Student: The target is a histidine kinase from Gluconacetobacter, possibly just one domain: MTDKTESNDAESSAGAHRTRRVLHDVRGLLSPAVLMADKLTTHPDPQVRDAAECILNAVEQAVGRLKDLVPQPEPG

The starting nanobody, numbered sequentially along its chain, is: QVQLVESGGGSVQAGGSLRLSCAASGSISGFIVMGWYRQAPGKQRELVAAIDDNGNTDYADFVKGRFTISRDNAKNTVYLQMNSLKPEDTAVYYCKAYKLFELPDSSESRYWGQGTQVTVSS

Computed backbone of the complex, before any changes:
């Protein structure tokens, strides 16, 4: 039984750092778009409101799926 | 569990001021947009002001100039300074926050507070 845990952990940790950096950058790029779309969710025109909600839902789901790529640290 | 807790509501005379606060319990970071909405009886909920994590702000046309939104980035706390209050500002004010950084077993990206009543008398 060979111990390969050290090599996999280091490679996995480096990949996790890159993925967290990309997700951070994506979040920063999306921040002003979310701010503007959120404003439109109370627009007087219901077609504008519906479009704004569609955009926000899509952004939320897309980023939520990207988070699946980031390993979570063990609690405690 | 993350909860948004509003405080600072109450009753004032027209022309008066109030300062609303909203803090996230549980100290979870990652909120990219925080803001305030209001809803008067029989009316639709409407944006009052919002602020992103870079300090960009957005105000509804009806409150521009009278209200100021700010946030303490380290504490996930947003404030609304409300000056020159008018009776038409009477409403329940709700804190809202966006978090675009969710785990698969947590599906929530939008958080709402329970609301705080603001009443402005003539």
């Amino acid at each position: 039984m060979t111990d390969k845990t050290e090599s996999n952990d280091a490679e996995s940790s480096a990949g996790a750092h890159r993925t967290r950096r990309v997700l951070h950058d994506v979040r920063g790029l999306l921040s002003p778009a979310v701010l503007m779309a959120d404003k439109l969710t109370t627009h007087p025109d219901p077609q504008v409101r519906d479009a704004a909600e569609c955009i926000l839902n899509a952004v939320e789901q897309a980023v939520g799926r990207l988070k699946d790529l980031v390993p979570q640290p063990e609690p405690g | 569990q993350v909860q948004l807790v509003e405080s600072g509501g109450g009753s004032v005379q027209a022309g008066g001021s109030l300062r609303l606060s909203c803090a996230a319990s549980g100290s979870i970071s990652g909120f990219i947009v925080m803001g305030w909405y209001r809803q008067a009886p029989g009316k639709q909920r409407e944006l009052v002001a919002a602020i992103d994590d870079n300090g960009n702000t957005d105000y509804a046309d009806f409150v521009k100039g009278r209200f100021t939104i700010s946030r303490d980035n380290a504490k996930n706390t947003v404030y609304l300074q409300m000056n020159s209050l008018k009776p038409e500002d009477t409403a329940v004010y709700y804190c809202k926050a966006y978090k675009l950084f969710e785990l698969p077993d947590s599906s929530e990206s939008r958080y709402w507070g329970q609301g705080t009543q603001v009443t402005v008398s003539s």

Where is the site?

Tutor: Mainly on the target's helical stretches His24–Thr42 and Glu53–Lys67. Nothing here is measured in a lab: all structures and effects are computed. Each mutant is compared with the baseline, the best design so far.

Student: Up, down or flat: what do Asn54→Arg and Asp58→Val in CDR2 do to binding?

Tutor: Up, by prediction, so this becomes the baseline. Arg54 hydrogen-bonds to the backbone of target Gly28. Val58 gives up a salt bridge to target Lys39 but lies against Leu35, Met36 and Lys39, a plausible fit for a nonpolar side chain. Either replacement could be responsible.

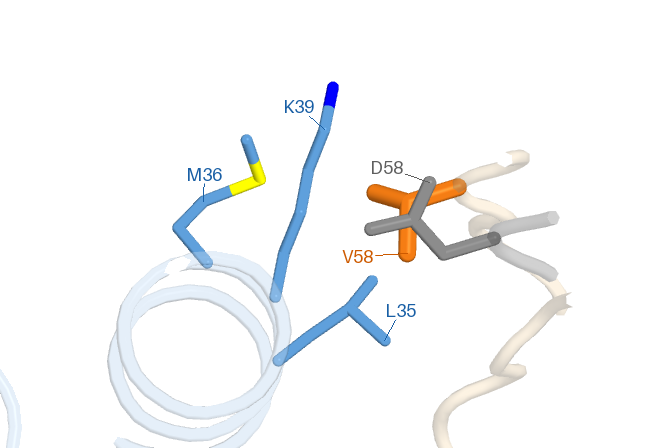
Asp58→Val beside target Leu35, Met36 and Lys39, with the old side chain gray, the new orange and the target blue. Only one of the repeated predictions is pictured each time, with dashes for its possible hydrogen bonds; the text goes by what most predictions agree on, which may be fewer bonds.

Student: Are Tyr98→Arg and Phe101→Leu in CDR3 worth trying?

Tutor: Probably not; binding is predicted to fall. Arg98 forms salt bridges to target Asp38 and Glu60 but leaves Val34, while Leu101 trades packing on target Val63 and Lys67 for a backbone bond. Binder Arg110 loses its own Glu60 bridge.

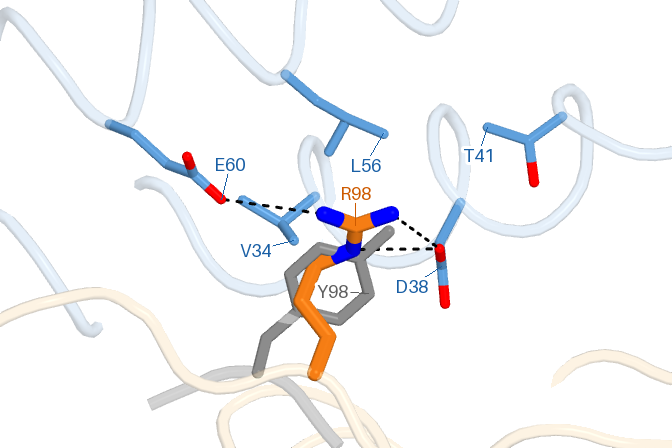
Tyr98→Arg with target Val34, Asp38, Leu56 and Glu60.

Student: A colleague thinks Glu102→Ser with Leu103→Ser binds more poorly. Is that true?

Tutor: Yes, far more poorly in the model. Glu102's salt bridge to target Arg27 disappears, and neither serine makes a substantial contact.

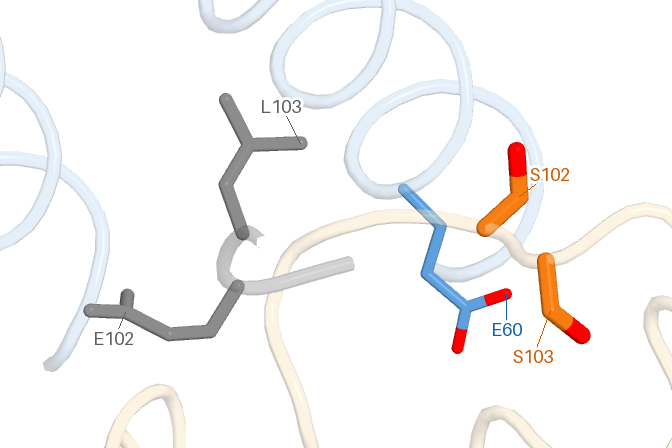
Glu102→Ser and Leu103→Ser near target Glu60, with the old binder laid onto the new pose.

Student: Which way does binding go with Asp52→Leu and Leu103→Ile?

Tutor: Down, as predicted. Leu52 reaches target Pro32 but cannot keep aspartate's hydrogen bond to Ser31, which may be the cost. Position 103 only grazes the target either way.

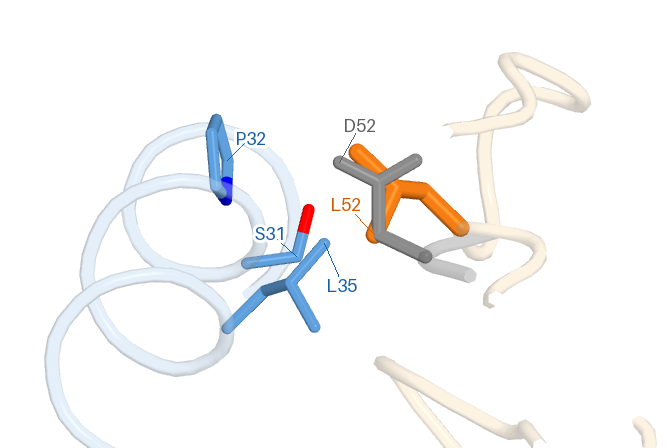
Asp52→Leu with target Ser31, Pro32 and Leu35.

Student: Would Tyr98→Phe with Glu102→Leu pay off?

Tutor: Probably not; weaker binding is expected. Without the hydroxyl, Phe98 cannot hydrogen-bond to target Asp38, and Leu102 cannot pair with target Arg27. Either loss could matter.

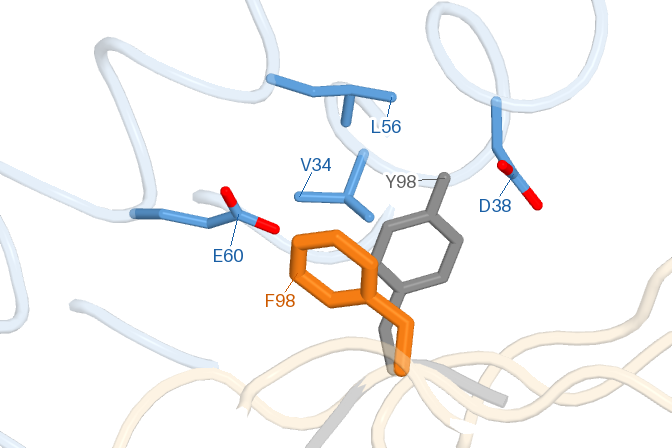
Tyr98→Phe with target Val34, Asp38, Leu56 and Glu60.

Student: Does Arg54→Asn with Glu102→Gly weaken binding, as my colleague suspects?

Tutor: Yes, according to the prediction. Asn54 keeps the bond to target Gly28 but not the packing, and Gly102 finds nothing to replace the bridge to target Arg27.

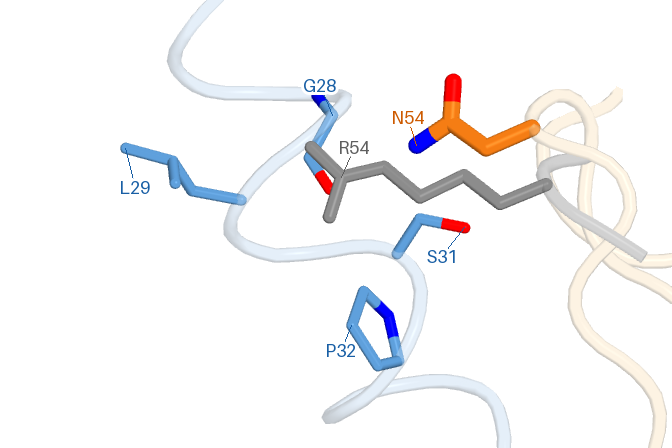
Arg54→Asn with target Gly28, Ser31 and Pro32.

Student: Up, down or flat for Ile51→Leu with Leu100→Val?

Tutor: Far down, in the model. Leu100 spans target Arg27, Val59, Glu60 and Val63, whereas the shorter valine reaches only Val63. Position 51 hardly meets the target, so lost reach is the likelier cause.

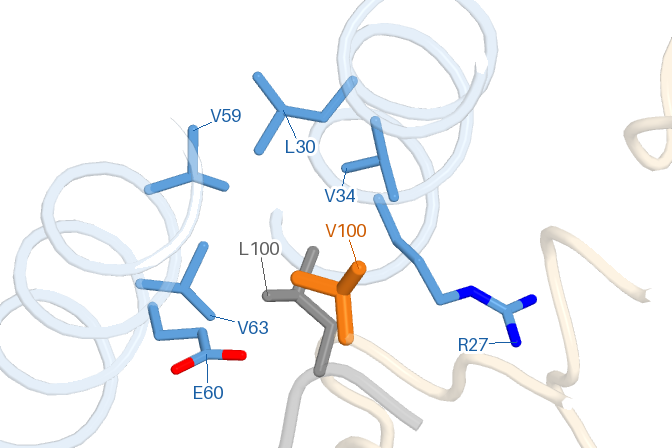
Leu100→Val with target Arg27, Val59, Glu60 and Val63.

Student: Is Ile32→Lys in CDR1, with Asp52→Glu, worthwhile?

Tutor: Probably not; a drop is predicted. Lys32 leaves target Val34 and brings positive charge close to Arg27, likely a repulsion. Glu52 keeps the acid but loses the hydrogen bond to target Ser31.

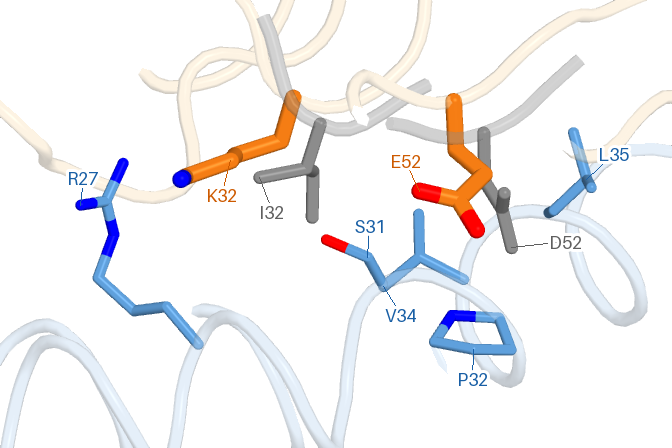
Ile32→Lys and Asp52→Glu with target Arg27, Ser31, Val34 and Leu35.

Student: My colleague expects poorer binding from Tyr98→Arg with Glu102→Gly. Do you agree?

Tutor: No, it is predicted to bind more strongly, and becomes the baseline. The pose shifts: Arg98 pairs with target Asp38, the backbones of Phe101 and Gly102 bond to target Glu60, and Lys96 reaches target Thr41. Both replacements appeared in losing mutants, so context matters; perhaps glycine's flexibility lets the loop resettle around Arg98.

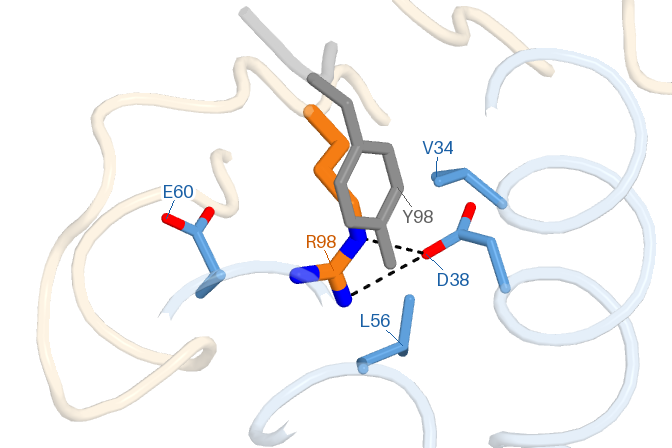
Tyr98→Arg with target Val34, Asp38, Leu56 and Glu60.

Student: Where does binding go with Val58→Arg and Leu103→Ile?

Tutor: Sharply down, by prediction. Arg58 loses contact with target Lys39, possibly through charge repulsion, and Ile103 loses a backbone bond to target Glu60.

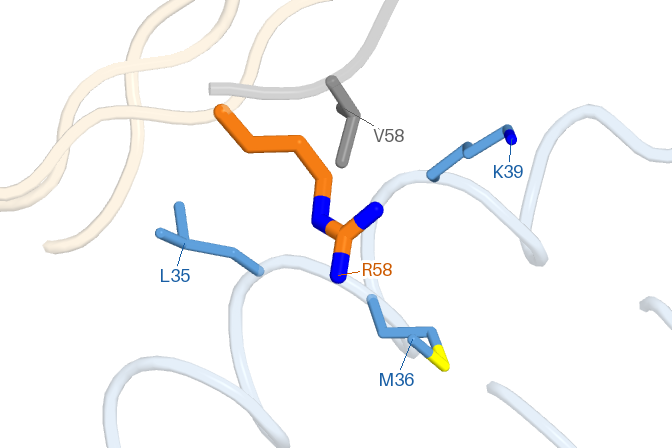
Val58→Arg with target Leu35, Met36 and Lys39.

Student: Is there value in Ala50→Phe with Arg98→Ile?

Tutor: Probably not; predicted binding plunges. The model cannot place this mutant reliably, so explanations are guesses. Isoleucine cannot pair with target Asp38, and phenylalanine may crowd target Leu35.

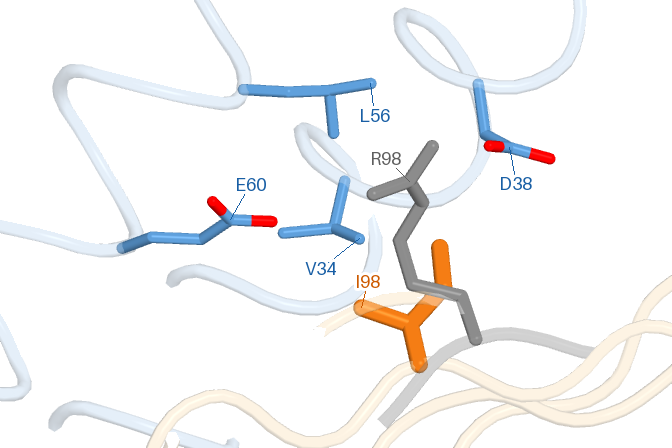
Arg98→Ile with target Val34, Asp38, Leu56 and Glu60.

Student: Is my colleague right that Asn56→Ala with Lys96→Arg binds more poorly?

Tutor: Yes, far more poorly in the prediction, with no dependable pose. Asn56 only brushes the target, while Lys96 holds target Asp38 and Thr41. Arginine keeps the charge and may fit differently, but the cause is unresolved.

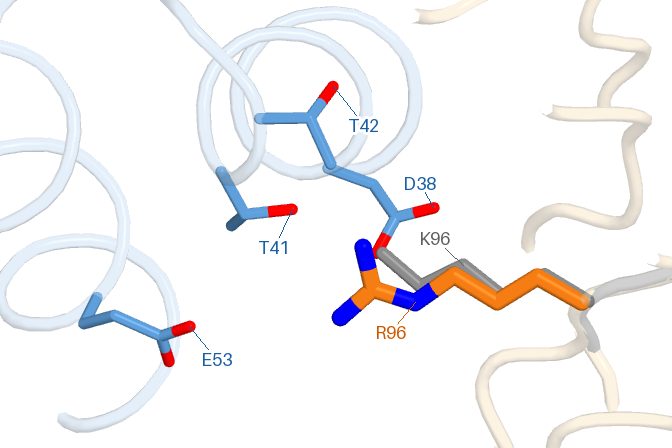
Lys96→Arg with target Asp38 and Thr41, the mutant laid onto the earlier design's pose.

Student: Up, down or flat for Asp52→Ile with Arg98→Tyr?

Tutor: A large computed fall. Ile52 loses the hydrogen bond to target Ser31, and the restored tyrosine bonds to target Glu60 instead of Asp38. Two polar anchors go together.

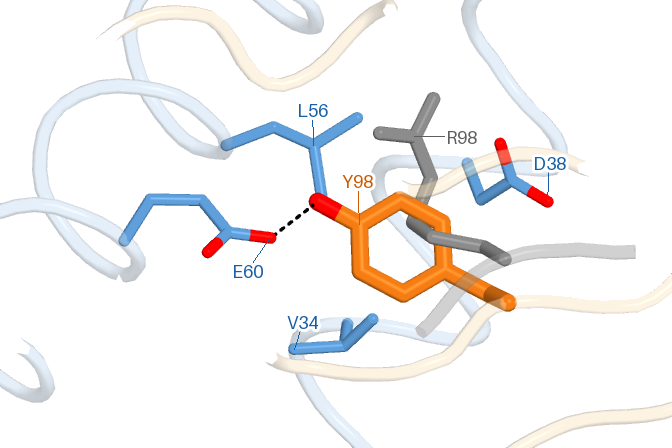
Arg98→Tyr with target Val34, Asp38, Leu56 and Glu60.

Student: Should I consider Asp53→Val with Arg98→His?

Tutor: Not for binding; little change is expected, and the baseline stays. Val53 gives up a hydrogen bond to target Ser31. His98 still bonds to target Asp38 and adds contact with Val34, suggesting a salt bridge is not essential there.

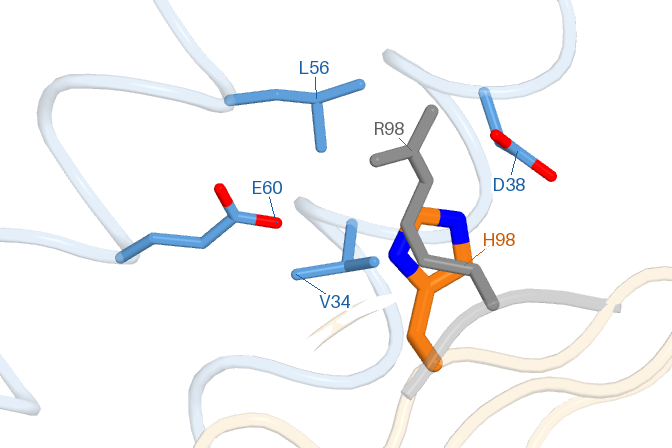
Arg98→His with target Val34, Asp38, Leu56 and Glu60.

Student: Does Phe101→Leu with Ser109→Thr bind more poorly, as my colleague believes?

Tutor: No, predicted binding improves, making this the baseline. Leu101 keeps the backbone bonds to target Glu60 and Lys67. Thr109 retains serine's hydrogen bond to Glu60 and also packs against it. The extra methyl may help, though neither replacement is tried alone.

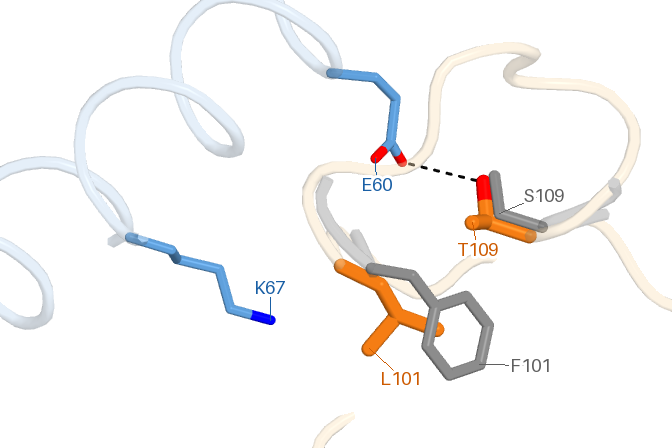
Phe101→Leu and Ser109→Thr with target Glu60 and Lys67.

Student: Which direction for Val58→Thr with Lys96→Trp?

Tutor: Steeply down, in the model. Thr58 keeps valine's contacts and adds a hydrogen bond to target Lys39. Trp96 loses the bridge to target Asp38 and the bond to Thr41, making it the likelier culprit.

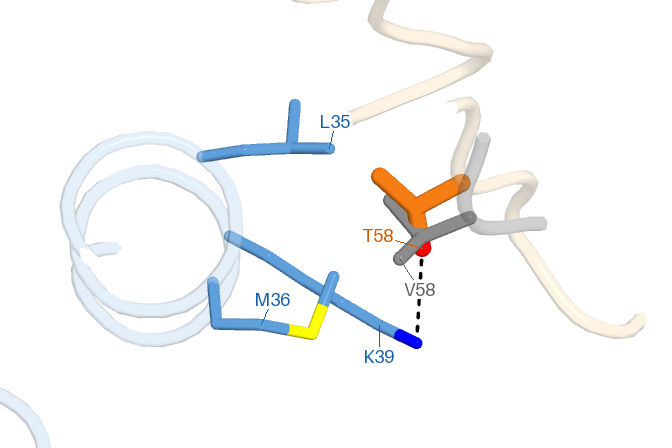
Val58→Thr with target Leu35, Met36 and Lys39.

Student: Are Val33→Arg and Leu100→Asn worth making?

Tutor: Probably not; predicted binding collapses and the pose is uncertain. Val33 normally rests on target Val34 and Leu35, and Leu100 on Leu30, Val59 and Val63. These oily surfaces presumably suit polar replacements poorly.

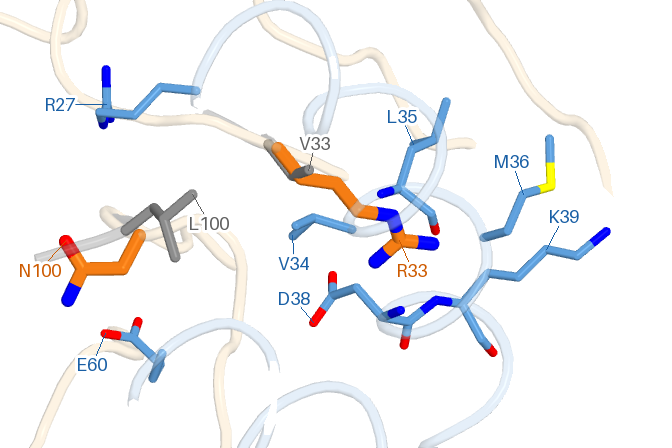
Val33→Arg and Leu100→Asn near target Arg27, Val34 and Leu35, the mutant laid onto the earlier design's pose.

Student: My colleague says Lys96→Val with Leu100→Arg weakens binding. Is that so?

Tutor: Yes, greatly, by prediction. Val96 makes no lasting contact, and Arg100 abandons the hydrophobic patch to sit beside the like-charged target Arg27. Binder Leu101 moves onto target Val59 but loses its bonds to Glu60 and Lys67.

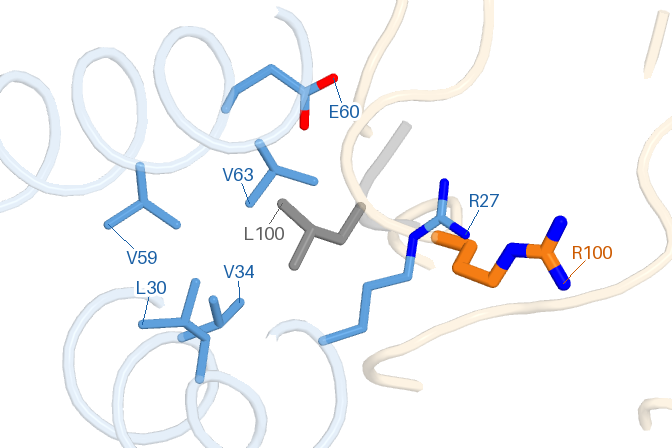
Leu100→Arg with target Arg27, Leu30, Val59 and Val63.

Student: Up, down or flat for Ile51→Trp with Leu101→Ala?

Tutor: Down, as modelled. Ala101 keeps both backbone bonds, and Trp51 stays marginal to the interface. Binder Val58 slips off target Lys39, but the contacts otherwise explain little.

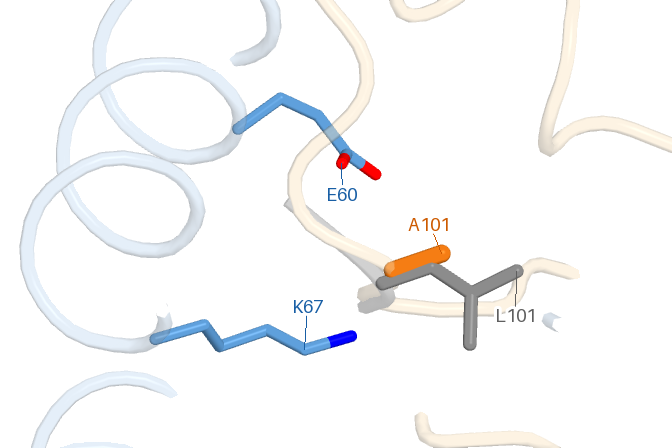
Leu101→Ala with target Glu60 and Lys67.

Student: Which design is best overall?

Tutor: The one carrying Asn54→Arg, Asp58→Val, Tyr98→Arg, Phe101→Leu, Glu102→Gly and Ser109→Thr. It is predicted to bind far better than the start, with a confidently modelled interface: QVQLVESGGGSVQAGGSLRLSCAASGSISGFIVMGWYRQAPGKQRELVAAIDDRGNTVYADFVKGRFTISRDNAKNTVYLQMNSLKPEDTAVYYCKARKLLGLPDSSETRYWGQGTQVTVSS

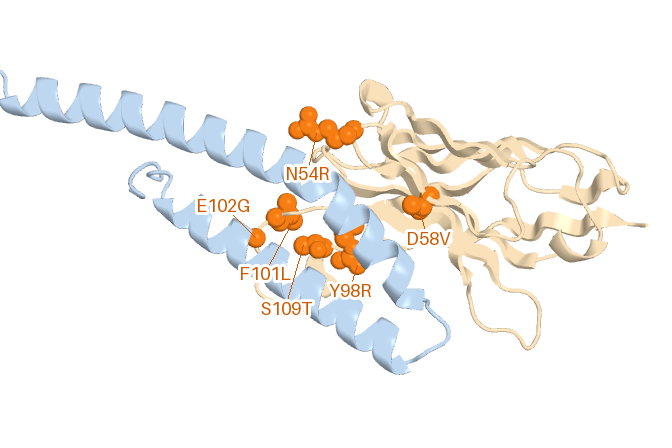
The final complex, target pale blue and binder pale orange, with side chains that differ from the start as orange spheres.

Student: So what does this target want from a binder?

Tutor: The replacements come in pairs, so individual roles are inferred. The predictions favor nonpolar side chains on the target's hydrophobic patches: binder Leu100 on Leu30, Val59 and Val63, Ile32 and Val33 around Val34, and Val58 on Leu35 and Met36.

They also favor well-placed polar partners. Binder Lys96 pairs with target Asp38, helped by a hydrogen-bond donor at 98, either arginine or histidine in the shifted pose. Binder Asp52 bonds to target Ser31, and Arg54 rests on target Gly28. Binder Thr109 and the backbone around Gly102 hold target Glu60.

They disfavor shortening Leu100 or making it polar, replacing Lys96 or Asp52 even conservatively, and putting positive charge at binder positions 32, 58 or 100, near target Arg27 or Lys39.